Student: How does a small protein grip a site made mostly of loops, where acidic side chains and exposed backbone lie among a few hydrophobic groups? The target is a DUF5067 domain-containing protein from Bacillota, and the binder is a 91-residue minibinder.

Target sequence: MKKKNIIKTLGIILALTFALTACDDVETVSDTAQEVSDYAEYEKWSLQLKDSFIDEENNSLHINATYTNNSEEPTYAASCFAVRAFQNDKELTESVYLNGEDNLATEVRNGQSVDVIYSFELTDRSEAEVLVGEPTAEQATIGKKVYNLEN

Starting binder: MKEEFIESKEEVAEKLRKRTKNADATPRQAFKLFVLMALKLLGIEDSQNKENKKEIQKLYKKYHEEMEKASSYDEVLELALEFALAVLEIS

Folding the sequences together gives this model.
Amino acid sequence: MKKKNIIKTLGIILALTFALTACDDVETVSDTAQEVSDYAEYEKWSLQLKDSFIDEENNSLHINATYTNNSEEPTYAASCFAVRAFQNDKELTESVYLNGEDNLATEVRNGQSVDVIYSFELTDRSEAEVLVGEPTAEQATIGKKVYNLEN
Amino acid sequence: MKEEFIESKEEVAEKLRKRTKNADATPRQAFKLFVLMALKLLGIEDSQNKENKKEIQKLYKKYHEEMEKASSYDEVLELALEFALAVLEIS
């Protein structure tokens, strides 16, 4: 059995569920030509990308951000936004950040915010592009920030 | 202190399922959340693993690649738990 095809099927099912509730009204009109910024919103959640820092010993890039939950249900930053990073058009591997200081699995209740850290392995010191994606299989980009890592 | 925290794999999995019920996360996002929660539930701390960070990161990459092949959220959860248990063993 092809596990990759099953994962794609699960993602499609989730996207179709959202599409069924949203109706088929999406069109490519000029009003949707706005550029994404370093502040992302999706439904009642938001993520503000902030500064970065480098852990030289582990060759890791750490992205500070603030996650806000304005929905009625408690949520987690890790399960809401798909945050990816790129150098030289190649996606960086996520770094595991063990000390709980990243707050990605900290429960955030209605109306609360938490400072979080997204971490990635660097390939070099060229600029890093960080994209915030929707929590859907398509992960459409709704936020972006470019970080200059050279000094 | 890690040896005193002897929850079974099944008990940890049930706690993770309760905390993520109704989440609409993609497999990648679910995996990340499950990993972070499993490490926390098993009491794995960075101060105990400073010397093992590179090995832990190699393990994470391996399990992440296997997660990309997963066919269900239960399999994603299992991979996250297996990763966390592997980290505990080398801690």

Tutor: Covering polar groups costs them their water, so they need replacement partners. Initially, the binder's second helix lies against target Y76, S79 and A105, and its third meets target E94 through L98. All structures and outcomes here are computed, with none checked by experiment.

Student: The first swap is S47V, in the loop between those helices. Binder S47 has no lasting contact with the target.

Tutor: The variant ranks higher and becomes the running best. The pose shifts, and V47 rests against target L98 and forms a backbone-to-backbone hydrogen bond with it. Valine's branched, nonpolar side chain may cover the leucine while favoring an extended backbone suited to pairing.

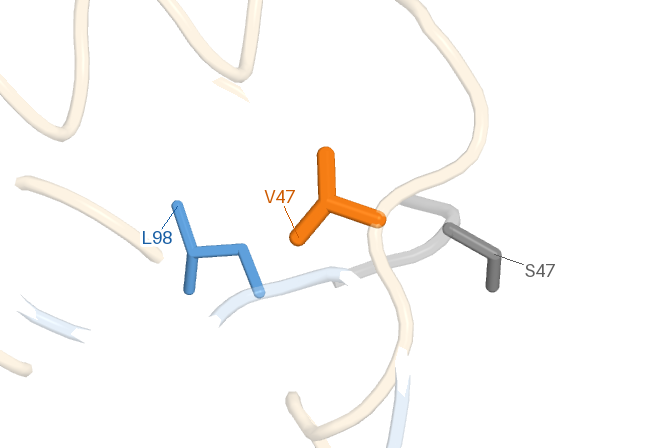
S47V beside target L98, with the old side chain gray, the new one orange and target residues blue. Dashes in these pictures mark polar contacts in a single prediction; some don't hold up in repeat predictions, and the text doesn't count them.

Student: What about R28Y with K53W? In the second helix, R28 forms salt bridges with target E91 and E138. In the third, K53 touches target L98 and hydrogen-bonds to N99.

Tutor: Predicted binding is greatly reduced. In a shifted pose, Y28 meets target E94 and W53 meets Y97. These rings probably cannot replace positive charges facing an acidic surface, though either swap could be responsible.

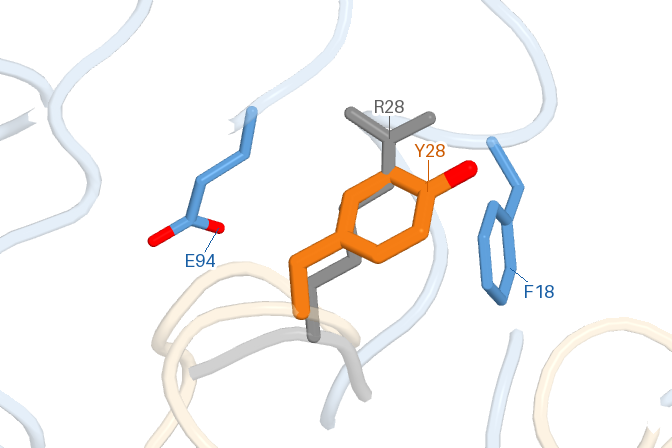
R28Y with target F18 and E94, the old binder overlaid on the new pose.

Student: And H64Q, in the third helix? The histidine only grazes target E94.

Tutor: It ranks far lower. Q64 brushes target T93 and E94, while the binder moves, losing R28's salt bridge to target E138 and Q29's hydrogen bond to the target P135 backbone. The faint local contacts do not explain so large a drop.

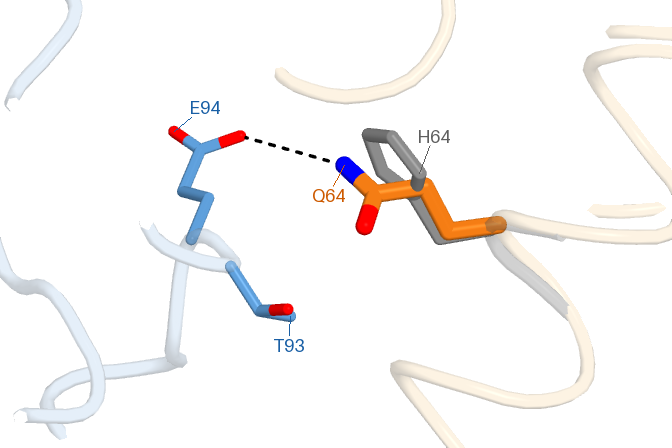
H64Q near target T93 and E94, the old binder overlaid on the new pose.

Student: Suppose K53Q alone replaces the lysine that reaches target L98 and N99.

Tutor: That is expected to be a much weaker binder. Q53 touches and hydrogen-bonds to target N58 instead, and the pose shifts. Lysine's length and charge may both matter among these acidic loops.

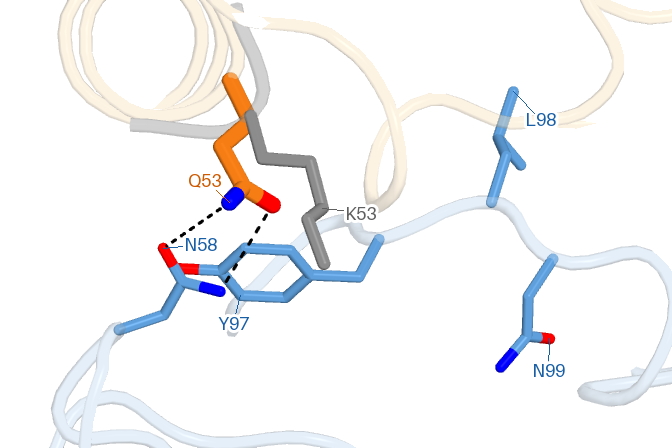
K53Q with target N58, Y97, L98 and N99.

Student: K32R keeps a positive charge in the second helix, where K32 hydrogen-bonds to the backbone of target S95. How does it fare?

Tutor: It ranks far worse, and no reliable pose emerges. Arginine's broad, flat tip may not fit where lysine's compact amine does, so charge alone seems insufficient.

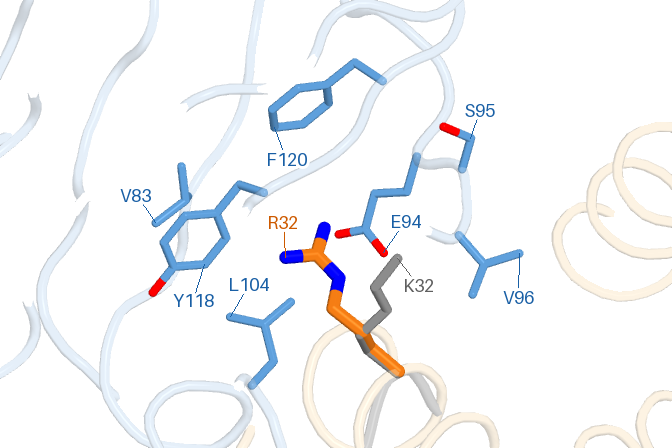
K32R near target E94, S95 and V96, the variant overlaid on the earlier pose.

Student: Take A23F with Q57M. A23, in the loop before the second helix, has no consistent contact. Q57, in the third helix, touches target L98 and hydrogen-bonds to the V96 backbone.

Tutor: Predicted binding is essentially unchanged, so neither is kept. F23 lies against target S79, and M57 against target N58 and L98. New packing might offset the lost hydrogen bond, but the separate effects are unknown.

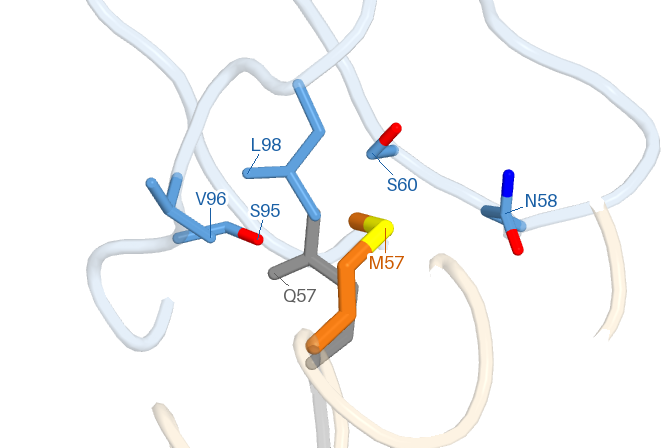
Q57M with target N58, S95, V96 and L98.

Student: What of R28V with K54A? R28 pairs with target E91 and E138, and K54, in the third helix, leans on target E57.

Tutor: The pair is predicted to be strongly deleterious, and the binder's placement becomes uncertain. Both swaps remove positive charge beside glutamates, a plausible cause, though neither is isolated.

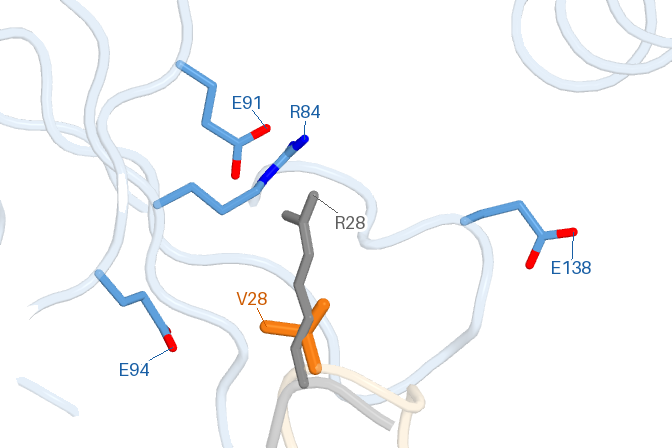
R28V with target R84, E91, E94 and E138.

Student: And K32E with M37L, both in the second helix? K32 bonds to the target S95 backbone, while M37 skims target Y76 and A105.

Tutor: This variant ranks much lower and has no dependable pose. Glutamate cannot donate lysine's hydrogen bond and would probably repel target E94. That fits a need for lysine here, although M37L could contribute.

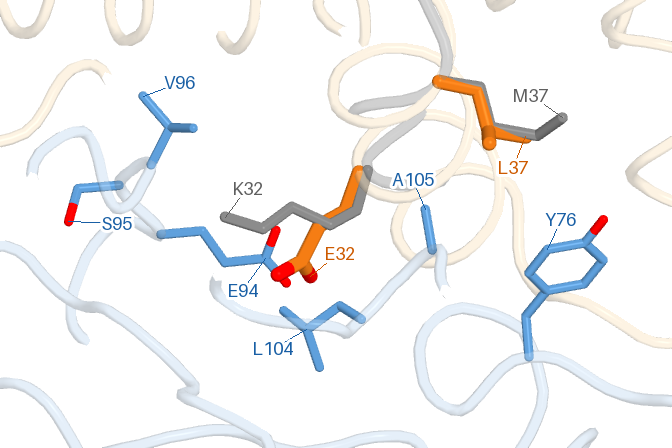
K32E and M37L with target Y76, E94, S95 and A105, the variant overlaid on the earlier pose.

Student: A25M and T26S change the loop before the second helix. A25 lightly touches target S79, and T26 just reaches target P135 and T136.

Tutor: Predicted binding is improved, and both join S47V in the running best. The pose adjusts, with M25 against target S79 and S26 making a backbone-to-backbone hydrogen bond with target P135. Binder D24 also meets target T136. Methionine's reach and serine's smaller size may seat the loop more closely, but the credit belongs to the pair.

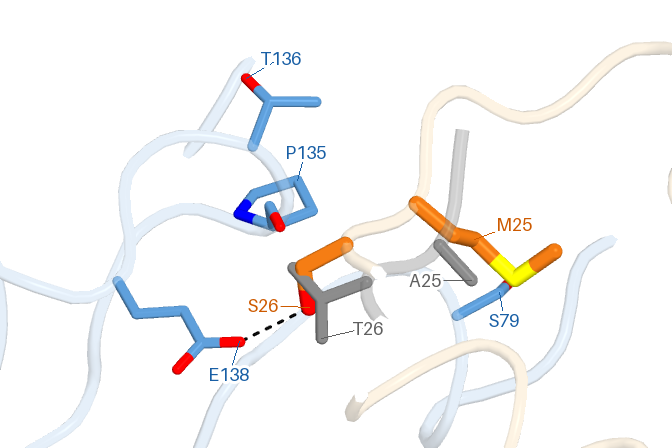
T26S and A25M with target S79, P135, T136 and E138.

Student: Now A23F comes with Q29T. A23 grazes target S79, and Q29, in the second helix, rests on target F81 and A82.

Tutor: The variant ranks better, so both are carried forward. F23 spreads over target T75, Y76 and S79. T29 touches target S79 and P135 and hydrogen-bonds to the P135 backbone. A broad ring and a short hydroxyl-bearing side chain plausibly suit this patch together. A23F also appears in an earlier neutral pair, so its own share is unclear.

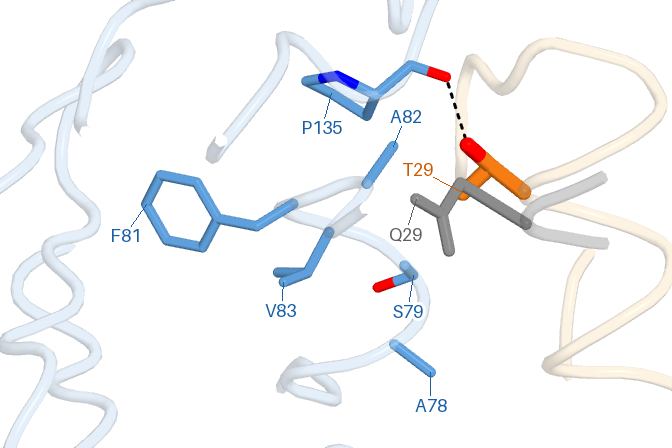
Q29T with target S79, F81, A82 and P135.

Student: What does Q57H do? Binder Q57 now hydrogen-bonds to the backbones of target E94 and V96, and touches S95, Y97 and E121.

Tutor: It is expected to be a weaker binder. H57 only rests against target V96, without those hydrogen bonds. A rigid ring probably cannot follow the backbone as glutamine's flexible amide does.

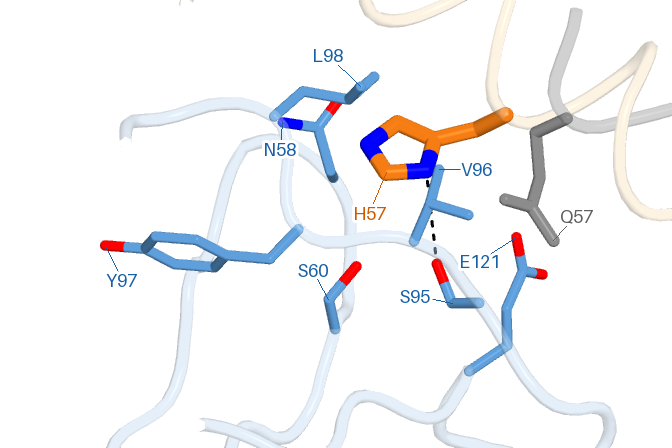
Q57H with target S95, V96, Y97 and E121.

Student: Consider F34Y with E45T. F34, in the second helix, makes no regular target contact, and E45, in the following loop, brushes target N99.

Tutor: They are predicted to be neutral and are not kept. Y34 stays clear of the target, and T45 only skims target N99 and G100. Both side chains seem peripheral to the interface.

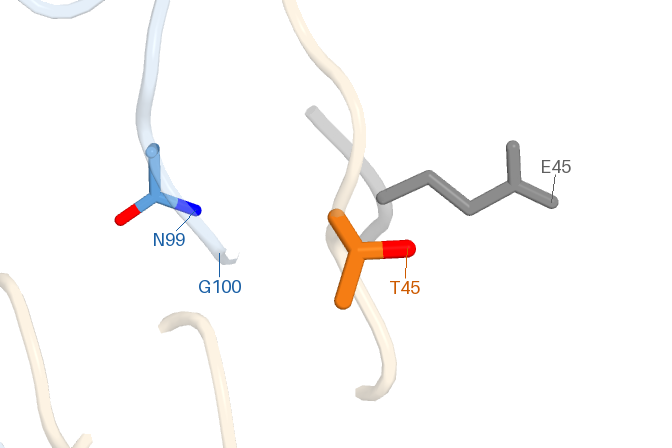
E45T near target N99 and G100.

Student: And L85Y, in the fourth helix, where the leucine has no stable contact with the target?

Tutor: It ranks about the same, leaving the running best in place. Y85 finds no partner either, and small contact changes elsewhere bring no net advantage.

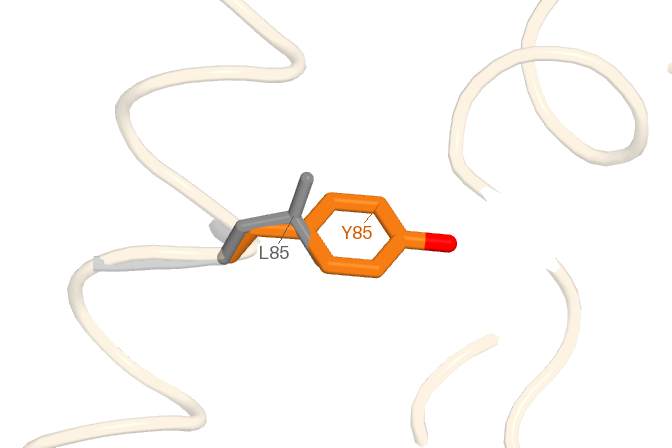
L85Y, with no target residue close enough to draw.

Student: What if E45T accompanies Q57N? E45 grazes target N99, while Q57 bonds to the target E94 and V96 backbones.

Tutor: Predicted binding is reduced. T45 remains marginal, near target L98 and N99. N57 keeps the bond to target V96 but loses the one to E94, along with the surrounding packing. Asparagine is one carbon shorter, so inadequate reach is the likely problem.

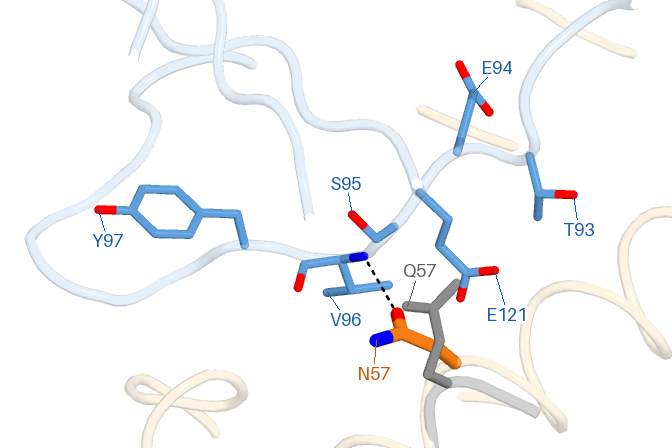
Q57N with target E94, S95, V96, Y97 and E121.

Student: How about R19W with K53S? R19, in the first helix, just touches target Y76. K53 now forms a salt bridge with target E57, hydrogen-bonds to N58 and lies against N58 and Y97.

Tutor: The pair ranks lower, despite new hydrogen bonds elsewhere. W19 still only brushes target Y76, and S53 retains just the Y97 contact. Losing lysine's polar partners is the likelier cause, consistent with the other swaps at 53.

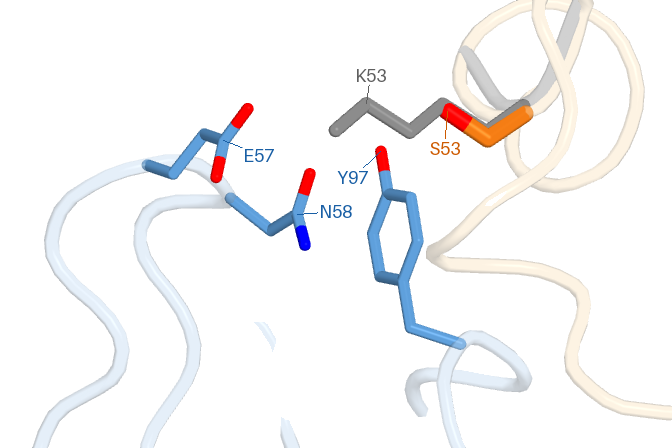
K53S with target E57, N58 and Y97.

Student: What does E45T do alone, given the glutamate's slight contact with target N99?

Tutor: Predicted binding is about unchanged, and the swap is left out. T45 lightly meets target N99 and G100. This points to Q57N as the main liability in their pairing.

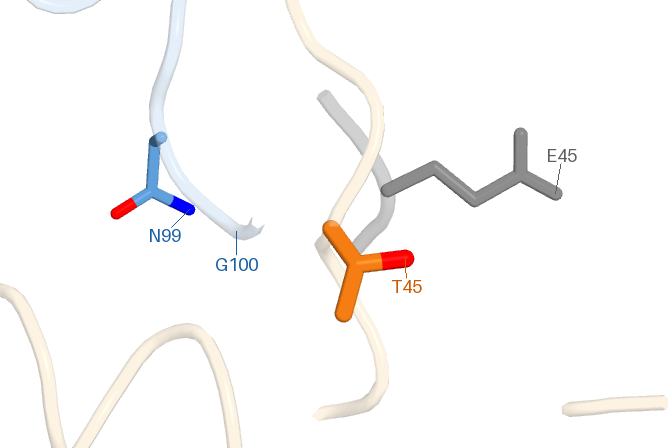
E45T beside target N99 and G100.

Student: Take M37L with H64Q. M37 rests on target Y76, and H64 grazes target E94.

Tutor: Together they are predicted to be neutral, and neither is adopted. L37 touches target Y76 and A105, and Q64 hydrogen-bonds to target E94, while binder S26 loses a hydrogen bond to target P135. Gains and losses may cancel. H64Q alone ranks far lower in an earlier design, so its effect apparently depends on the surrounding sequence or pose.

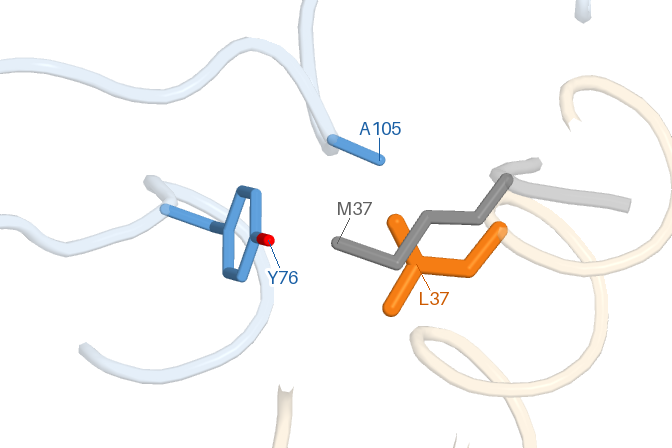
M37L with target Y76 and A105.

Student: Which design is best overall?

Tutor: The one carrying A23F, A25M, T26S, Q29T and S47V. It ranks far higher than the start, and its interface is predicted with confidence.

Final binder: MKEEFIESKEEVAEKLRKRTKNFDMSPRTAFKLFVLMALKLLGIEDVQNKENKKEIQKLYKKYHEEMEKASSYDEVLELALEFALAVLEIS

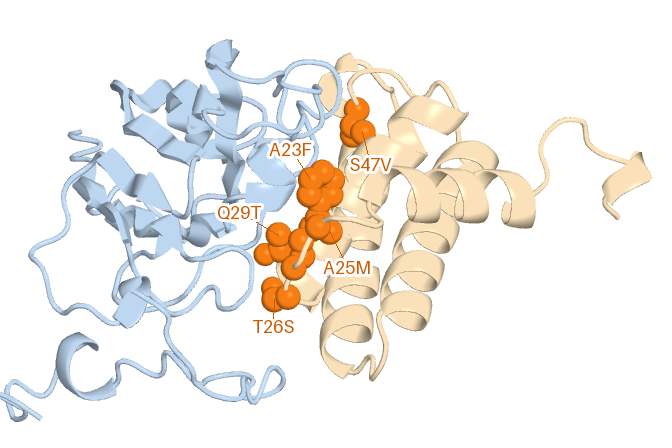
The final complex, with the target pale blue, the binder pale orange and side chains that differ from the start as orange spheres.

Student: So what does this target want from a binder?

Tutor: The predictions favor hydrophobic cover beside precise polar contacts. Binder F23, M25, L33, L36 and M37 cover the patch around target Y76, S79 and A105. Small hydroxyl-bearing residues at 26 and 29 meet the target P135 backbone. A compact nonpolar residue suits 47, where valine ends up against target Y97 and N99, while neighboring Q48 pairs with the Y97 backbone.

Facing the acidic side chains, the predictions favor arginine at binder 28 for target E91, lysine at 32 for target E94 and lysine at 53 for target E57. Position 57 seems to need length and flexibility: glutamine reaches the target E94 and V96 backbones, and methionine is tolerated in one pairing. Binder Y60 adds a hydrogen bond to target E94.

The changes to avoid are removing those positive charges, assuming arginine can replace K32, and putting histidine or asparagine at 57. The swaps tried at 34, 45 and 85 offer little predicted benefit.